The target is a bacterial cytochrome c domain-containing protein: MSGIQWPRVKQILDGAMERWKTEHGRDAKMRGAHEGRISWNTKEDLATSSPYDKVLIDPDKVGNGRSAETNLIRILRGPIGGYRRMPSGGPYLTREEIEEIATWIDAGMPD

The starting design is an 80-residue minibinder: QKRYKTLKELFEAEWDASEEIYEAESEEEYEDAYSKYENIVKQVKEYKEKHGDESENTQQSLLVYKNLKKEYEKFKARNQ

Here is the predicted structure of the unmutated complex.
């Protein structure tokens, strides 16, 4: 019953951006054009993120063990077609961090 | 055509240029973005050949290029 909740997921994503900023000496450029640009100030921001019209977390893949099919989990694990693995150039999330996010999606993205 | 002096600069320019392709709002912007991007990838290939670089960044650059080139070729074929 241990549940990964939104504050932990936000912490993981924020931490990845801080590591990236430290490695590259600048803020990361968020993927997307205008509306749909990736963001995660809130759970709803992440849940509705659709960079380049590709939804990160397909609602049909939430709460049913299909988190690995989401674009979010896929792009955290490797490139997809013409899109580089997130975040570009690394450092990447650890296997454990990615699994925590996947577990959260499979649990229905609890607050 | 800009030449990049370090591999770090080269990859960062590549990442930014590839995003410009996706953000293009006109065919002119798309053509310009792809041209810039292709020049940068050419330099990545030159670096790999000269120094034997098999890093993850180089491998990703070439994989992503293969896919973006396919999309560009479809665009060119559609506009002929």
């Amino acid at each position: 019953m241990s549940g990964i909740q939104w504050p932990r997921v936000k912490q993981i994503l924020d931490g990845a951006m801080e590591r990236w900023k430290t490695e590259h000496g600048r803020d990361a450029k968020m993927r997307g054009a205008h509306e749909g640009r990736i963001s995660w100030n809130t759970k709803e921001d992440l849940a509705t993120s659709s960079p380049y019209d590709k939804v990160l977390i397909d609602p049909d893949k939430v709460g049913n063990g299909r988190s690995a099919e989401t674009n979010l989990i896929r792009i955290l694990r490797g490139p997809i077609g013409g899109y580089r693995r997130m975040p570009s150039g690394g450092p990447y999330l650890t296997r454990e961090e990615i699994e925590e996010i996947a577990t959260w999606i499979d649990a229905g993205m609890p607050d | 055509q800009k030449r990049y002096k370090t591999l770090k600069e080269l990859f960062e320019a590549e990442w930014d240029a590839s995003e410009e392709i996706y953000e293009a709002e006109s065919e002119e912007e798309y053509e310009d973005a792809y041209s810039k991007y292709e020049n940068i990838v050419k330099q990545v290939k030159e670096y790999k050949e000269k120094h034997g670089d098999e890093s993850e960044n180089t491998q990703q650059s070439l994989l992503v290029y293969k896919n973006l080139k396919k999309e560009y070729e479809k665009f060119k074929a559609r506009n002929q």

The site consists mostly of target loops, where arginines (Arg26, Arg31, Arg84, Arg85) lie among tyrosines (Tyr52, Tyr83, Tyr92) and glycines that leave the backbone accessible. The binder faces them with helices 1 and 3. Every structure and outcome here comes from computer prediction, and none from a laboratory measurement.

## Positions 23, 56 and 68

What does Glu23Asp/Glu56Gly/Leu68Asn do to the starting design? It is predicted to weaken binding greatly and is dropped. No reliable bound structure emerges, so only the old contacts offer clues. On helix 3, Glu56 forms a salt bridge with target Arg85 and rests against Tyr92, while binder Leu68 covers target Gly82. Binder Glu23 hardly reaches the target. Losing the Glu56 side chain is a plausible cause, though the mutations are not tested separately here.

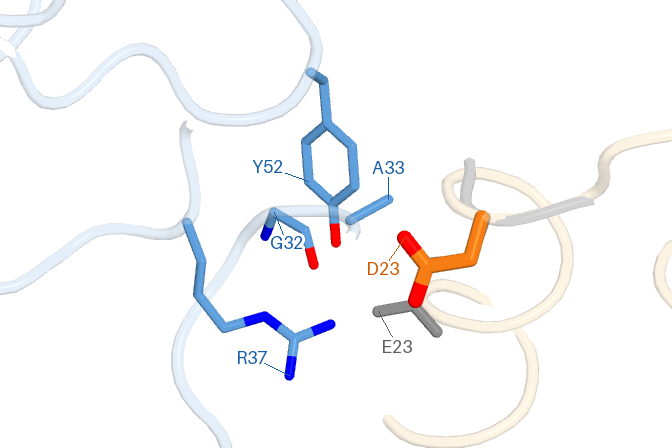
Glu23Asp overlaid on the earlier pose near target Gly32, Ala33 and Tyr52, with the old side chain gray, the new one orange and target residues blue. In every panel, a dashed line is a polar contact in that particular model; the text follows the consensus of the predictions, so the two can differ.

## Positions 15, 22 and 57

How does Trp15Ile/Tyr22Phe/Asn57Gln compare with the start? Predicted binding is improved, making this the best design so far. On helix 1, Ile15 keeps tryptophan's contacts with target Arg84 and Ser88 but gives up Trp20, His24 and Gly89. Phe22 stays against target Tyr52 and Tyr83 but loses the hydrogen bond to the Gly82 backbone. On helix 3, where Asn57 only grazes the target, the longer Gln57 hydrogen-bonds to Arg84 and Tyr92 and touches Gly89.

Elsewhere, binder Glu12 gains a hydrogen bond to target His24, and binder Glu19 loses its salt bridge to target Arg31. Glutamine's reach may help, but the credit belongs to the set.

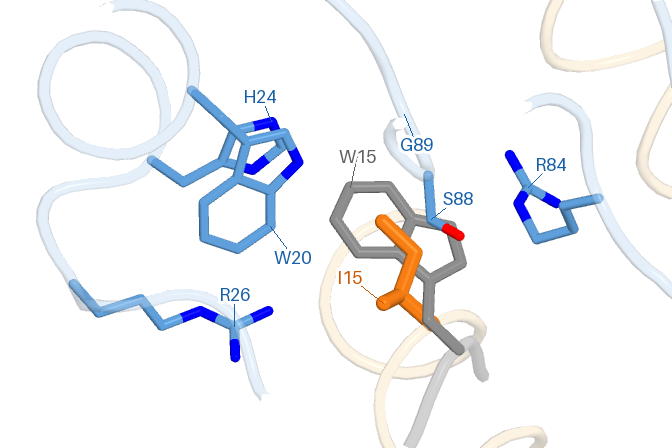
Trp15Ile among target Trp20, His24, Arg84, Ser88 and Gly89.

## Positions 19 and 23

What follows when Glu19Arg/Glu23Ile replaces two acids on helix 1? The predicted effect is positive, and both mutations are carried forward. Arg19 lies against target Lys29, which Glu19 only brushes. Binder Ile23 trades a hydrogen bond to target Tyr52 for faint contact with Ala33 and Tyr52, and binder Ile15 loses its packing against target Arg84. These contacts do not readily explain the gain.

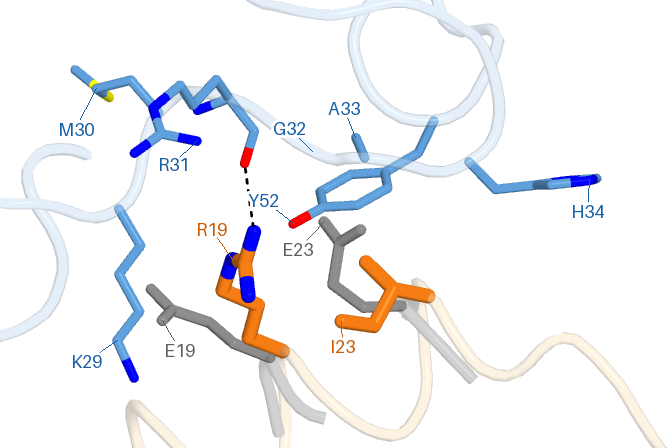
Glu19Arg and Glu23Ile beside target Lys29, Arg31, Ala33 and Tyr52.

## Glutamines at 8 and 19

Does Lys8Gln/Arg19Gln help or hurt? The pair is predicted to be highly damaging and is discarded. Beforehand, binder Lys8 skims target Glu23 and binder Arg19 leans on target Lys29. The mutant removes two positive charges from helix 1, but it cannot be placed reliably on the target, leaving the cause open.

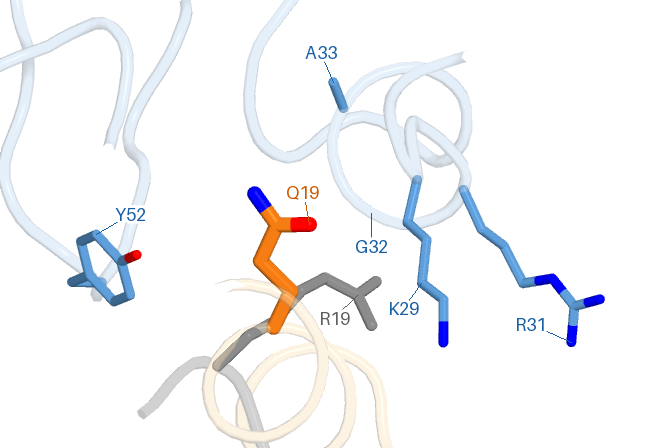
Arg19Gln near target Lys29, Arg31 and Tyr52.

## Positions 12 and 22

How does Glu12Arg/Phe22Leu fare? Predicted binding is reduced, so neither mutation stays. On helix 1, Glu12 hydrogen-bonds to target His24 and forms a salt bridge with Arg26, whereas Arg12 puts a like charge against that arginine. Leu22 still touches target Tyr52 and Tyr83. Repulsion is a likely cost, although losing the aromatic ring could also matter.

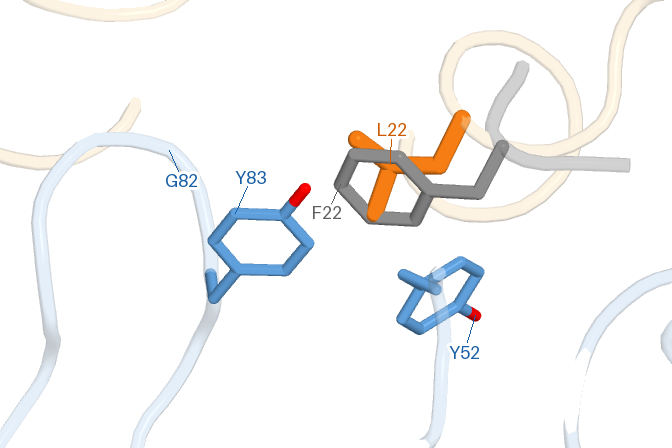
Phe22Leu with target Tyr52, Gly82 and Tyr83.

## Position 12

What about a neutral amide here, with Glu12Asn alone? This mutant is predicted to weaken binding, and Glu12 remains. Asn12 keeps the hydrogen bond to target His24 but loses the packing against it and the salt bridge to Arg26. Glutamate's charge and length therefore seem to supply something that hydrogen bonding alone does not.

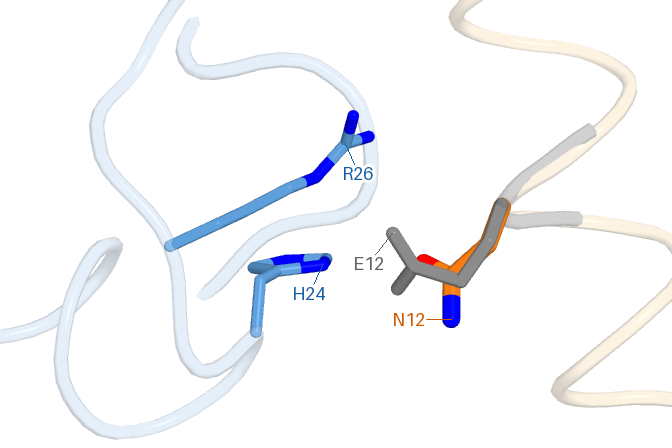
Glu12Asn beside target His24 and Arg26.

## Position 22

What happens when Phe22His introduces a polar ring? It is predicted to strengthen binding and joins the best design so far. Like phenylalanine, His22 nestles against target Tyr52 and Tyr83, and it adds a hydrogen bond to the Gly82 backbone. Binder Ile23 also settles against target Tyr52.

Combining ring packing with a hydrogen bond probably explains the gain. The original Tyr22 does both too, but it was replaced alongside other mutations, so its own merit is unknown.

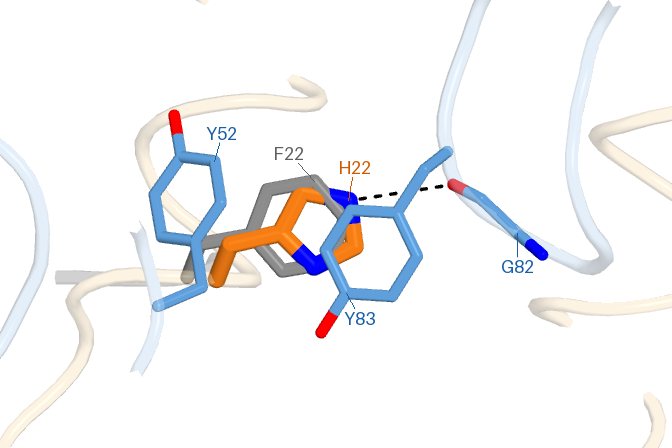
Phe22His among target Tyr52, Gly82 and Tyr83.

## Tyrosine at 19

Does Arg19Tyr make a difference? Predicted binding is essentially unchanged, and Arg19 is retained. In the best design so far, it hydrogen-bonds to the target's Arg31 backbone and touches Lys29 despite their like charges. Tyr19 rests against both residues without that bond or that repulsion. Binder Asp16 gains a salt bridge to target Lys29, while binder Ile23 slips off target Tyr52. The gains and losses may cancel.

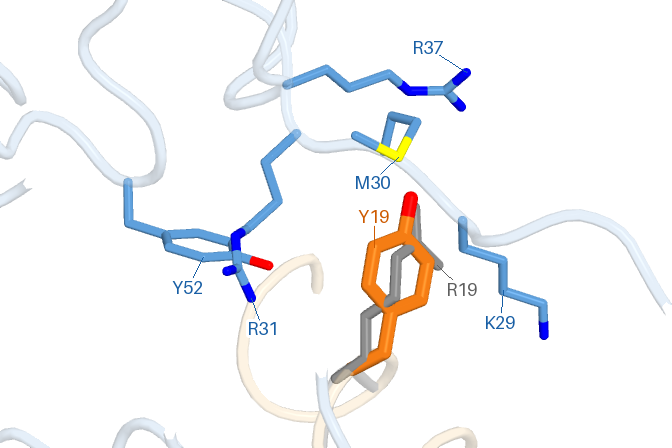
Arg19Tyr near target Lys29, Arg31 and Tyr52.

## Position 56

What is the effect of Glu56Ile on helix 3? The predicted effect is strongly negative, and the mutation is rejected. There is no dependable model of this complex, but isoleucine cannot replace glutamate's salt bridge to target Arg85 and may fit differently against Tyr92. This single mutation shows that the position matters, and suggests that Glu56Gly contributed to the first mutant's decline.

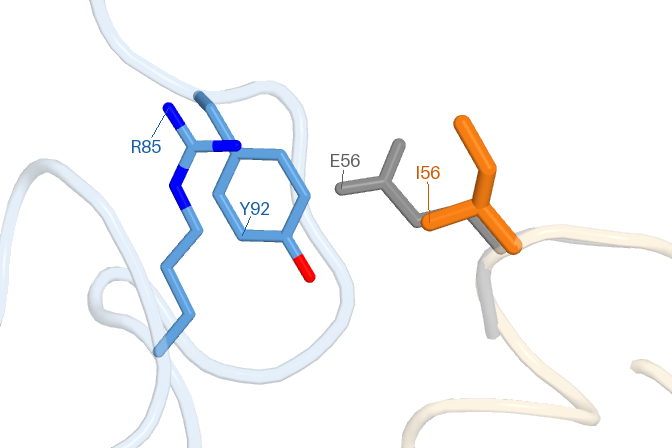
Glu56Ile overlaid on the earlier pose beside target Arg85 and Tyr92.

## Positions 12 and 61

Where does Glu12Asn/Ser61Arg lead? Predicted binding is sharply reduced, with no trustworthy bound arrangement, and the pair is dropped. Asn12 again cannot form the salt bridge to target Arg26. Ser61, on helix 3, lies at the edge of target Arg84, so a bulky cation there might crowd or repel it. That would fit a larger loss than with Glu12Asn alone, although that test preceded His22.

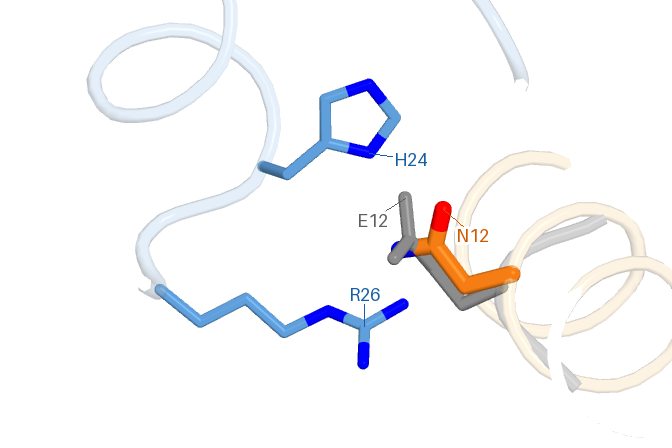
Glu12Asn superimposed on the earlier pose near target His24 and Arg26.

## Positions 12 and 60

How do the hydrophobic replacements Glu12Leu/Gln60Phe perform? They are predicted to be very damaging and are not kept. Gln60, on helix 3, fits against target Pro79 and Arg84 and hydrogen-bonds to Tyr92 and the Arg85 backbone. Phenylalanine cannot make those bonds, nor can leucine reproduce Glu12's polar links to target His24 and Arg26. The mutant's placement is uncertain, and either loss could dominate.

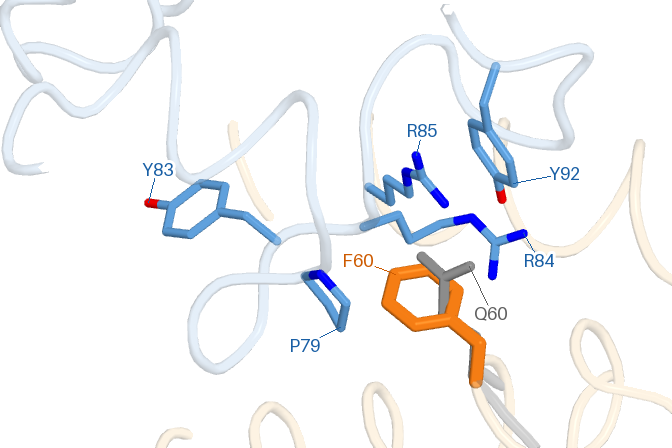
Gln60Phe overlaid on the earlier pose among target Pro79, Arg84, Arg85 and Tyr92.

## Positions 15, 19 and 68

What comes of Ile15Val/Arg19Tyr/Leu68Arg? The predicted effect is negative, so the best design so far stands. Ile15 sits against target Ser88, which the shorter valine scarcely reaches. Tyr19 preserves the contacts with target Lys29 and the Arg31 backbone, and Arg68 keeps leucine's contact with target Gly82 while adding a backbone hydrogen bond.

However, binder His22 loses its own bond to Gly82, binder Lys8 its salt bridge to target Glu23, and binder Ile23 its packing against target Tyr52. Since Arg19Tyr alone is tolerated, suspicion falls on the other mutations or the combination.

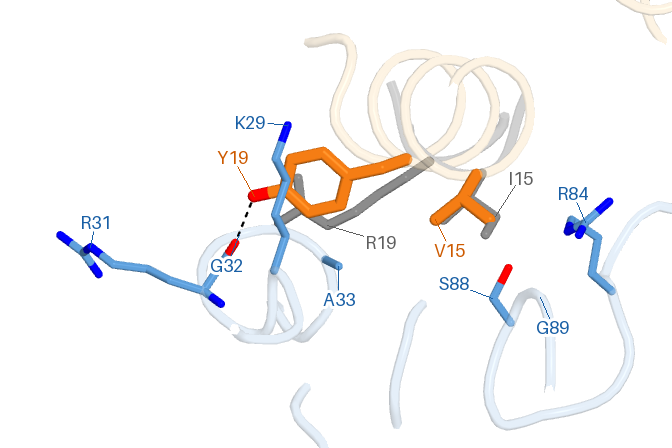
Arg19Tyr and Ile15Val with target Lys29, Arg31, Arg84 and Ser88.

## Position 16

What if Asp16Tyr exchanges an acid on helix 1 for a ring? The exchange is predicted to weaken binding, and Asp16 stays. Its salt bridge to target Arg26 gives way to a hydrogen bond and packing with the same residue, and binder Ile23 loses its hold on target Tyr52. A negative charge appears to suit Arg26 better than a larger neutral surface.

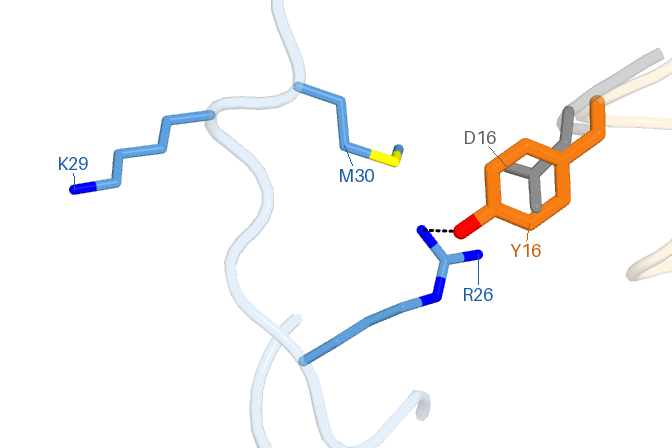
Asp16Tyr beside target Arg26, Lys29 and Met30.

## Positions 15 and 60

Which way does Ile15Tyr/Gln60Asp move the design? Predicted binding is greatly reduced, and the mutant is set aside. Tyr15 keeps contact with target Ser88 and adds Met86. Asp60 retains only target Pro79, losing Arg84 and the hydrogen bonds to Arg85 and Tyr92. Binder Arg19 also lets go of target Lys29 and Arg31, and binder Lys8 loses its salt bridge. Aspartate may be too short for glutamine's role, or the bulky tyrosine may displace helix 1.

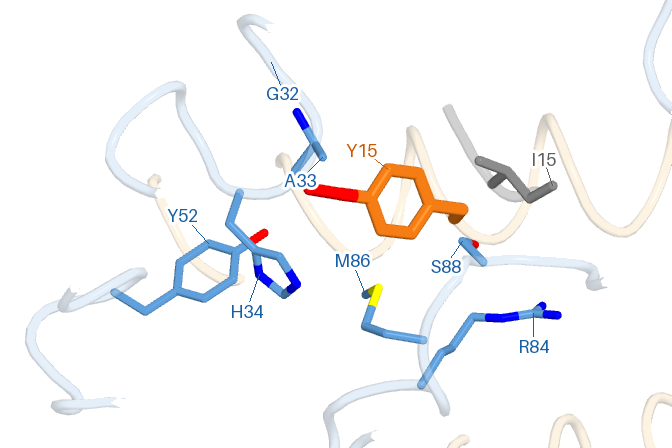
Ile15Tyr near target Arg84, Met86 and Ser88.

## Positions 15 and 56

How does Ile15Phe/Glu56Ile turn out? It is predicted to be severely damaging, yields no credible complex and is discarded. Phenylalanine adds bulk where Ile15 meets target Ser88, and Ile56 removes the charge that pairs with target Arg85. Glu56Ile alone already causes a large loss, so this says little about Phe15 except that it offers no rescue.

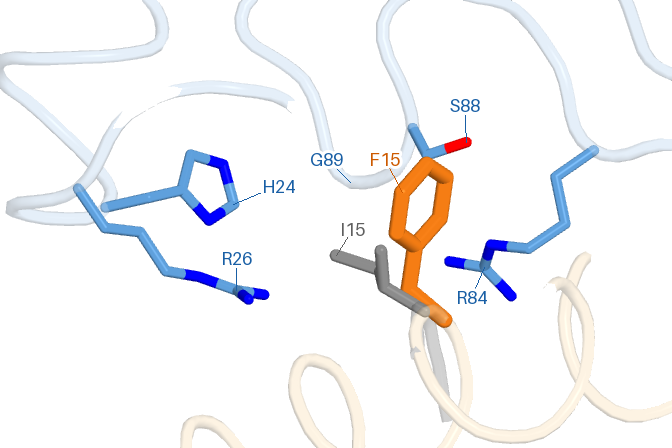
Ile15Phe overlaid on the earlier pose among target His24, Arg84, Ser88 and Gly89.

## Arginine at 8, proline at 19

What does Lys8Arg/Arg19Pro bring? It is predicted to weaken binding drastically and is not adopted. Its bound geometry is unresolved. Arg8 conserves the charge with which Lys8 pairs with target Glu23. Proline is the likelier culprit, since it removes the side chain that meets target Lys29 and Arg31 and lacks the backbone NH that helps hold helix 1 together.

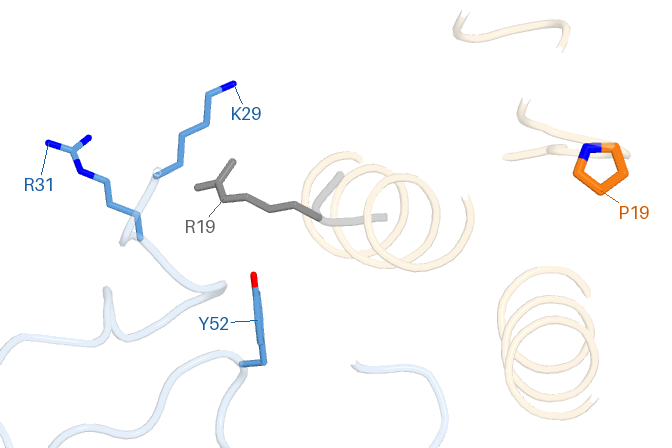
Arg19Pro superimposed on the earlier pose near target Lys29, Arg31 and Tyr52.

## Glutamine at 19

What does Arg19Gln do by itself? It is predicted to be tolerated, with no clear gain, so Arg19 remains. In place of arginine's contacts, Gln19 hydrogen-bonds to the target's Lys29 backbone and touches His34. Binder Asp16 gains a salt bridge to target Lys29 as binder Lys8 loses its bridge to target Glu23. This casts suspicion on Lys8Gln in the earlier Lys8Gln/Arg19Gln mutant, though that design carried Phe22, and the Lys8 salt bridge seems dispensable here.

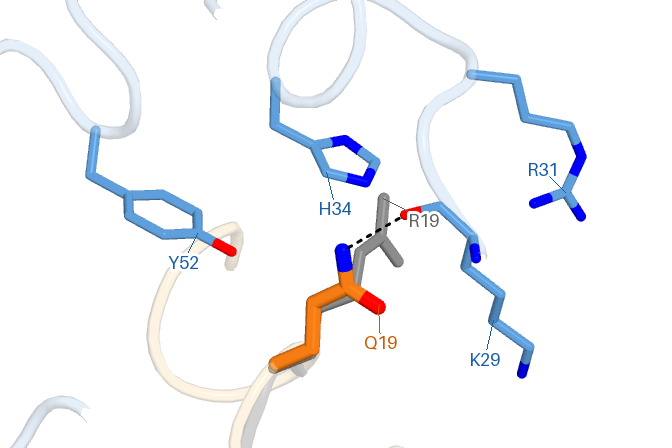
Arg19Gln with target Lys29, Arg31, His34 and Tyr52.

## What the target wants

The best design overall carries Trp15Ile/Glu19Arg/Tyr22His/Glu23Ile/Asn57Gln. Its predicted binding is greatly improved over the start, and its interface is modelled with confidence.

Its sequence is: QKRYKTLKELFEAEIDASREIHIAESEEEYEDAYSKYENIVKQVKEYKEKHGDESEQTQQSLLVYKNLKKEYEKFKARNQ

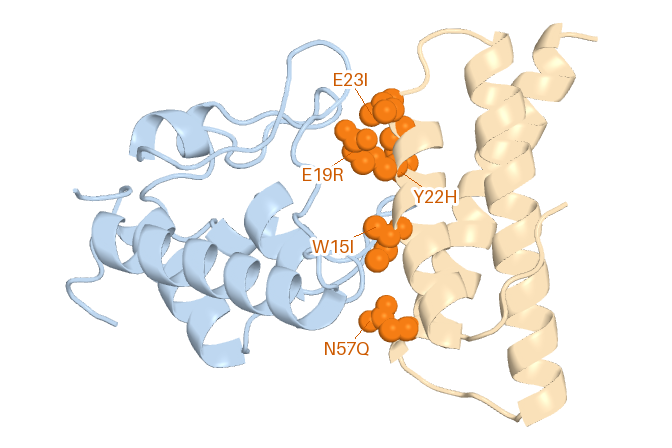
The whole final complex, with the target pale blue, the binder pale orange and side chains that differ from the start as orange spheres.

The predictions favor acids facing the target's arginines: binder Glu12 and Asp16 at Arg26, and above all Glu56 at Arg85. Single mutations support each of these. At binder position 22 they favor a ring that fits against target Tyr52 and Tyr83 while hydrogen-bonding to the Gly82 backbone, as histidine does.

With less certainty, because the mutations come in groups, they favor glutamines at binder positions 57 and 60 to reach target Arg84, Arg85 and Tyr92, and a medium-sized hydrophobic residue at 15 against target Ser88. Position 19 accepts arginine, tyrosine or glutamine about equally. Binder Glu14, Val64 and Asn67 also contact the target's Gly81 to Arg84 stretch but are untested.

The predictions argue against neutralizing or reversing the acids at 12, 16 and 56. More tentatively, they disfavor shortening Gln60 or making it hydrophobic, replacing Lys8, placing arginine at 61 beside target Arg84, and putting proline within helix 1.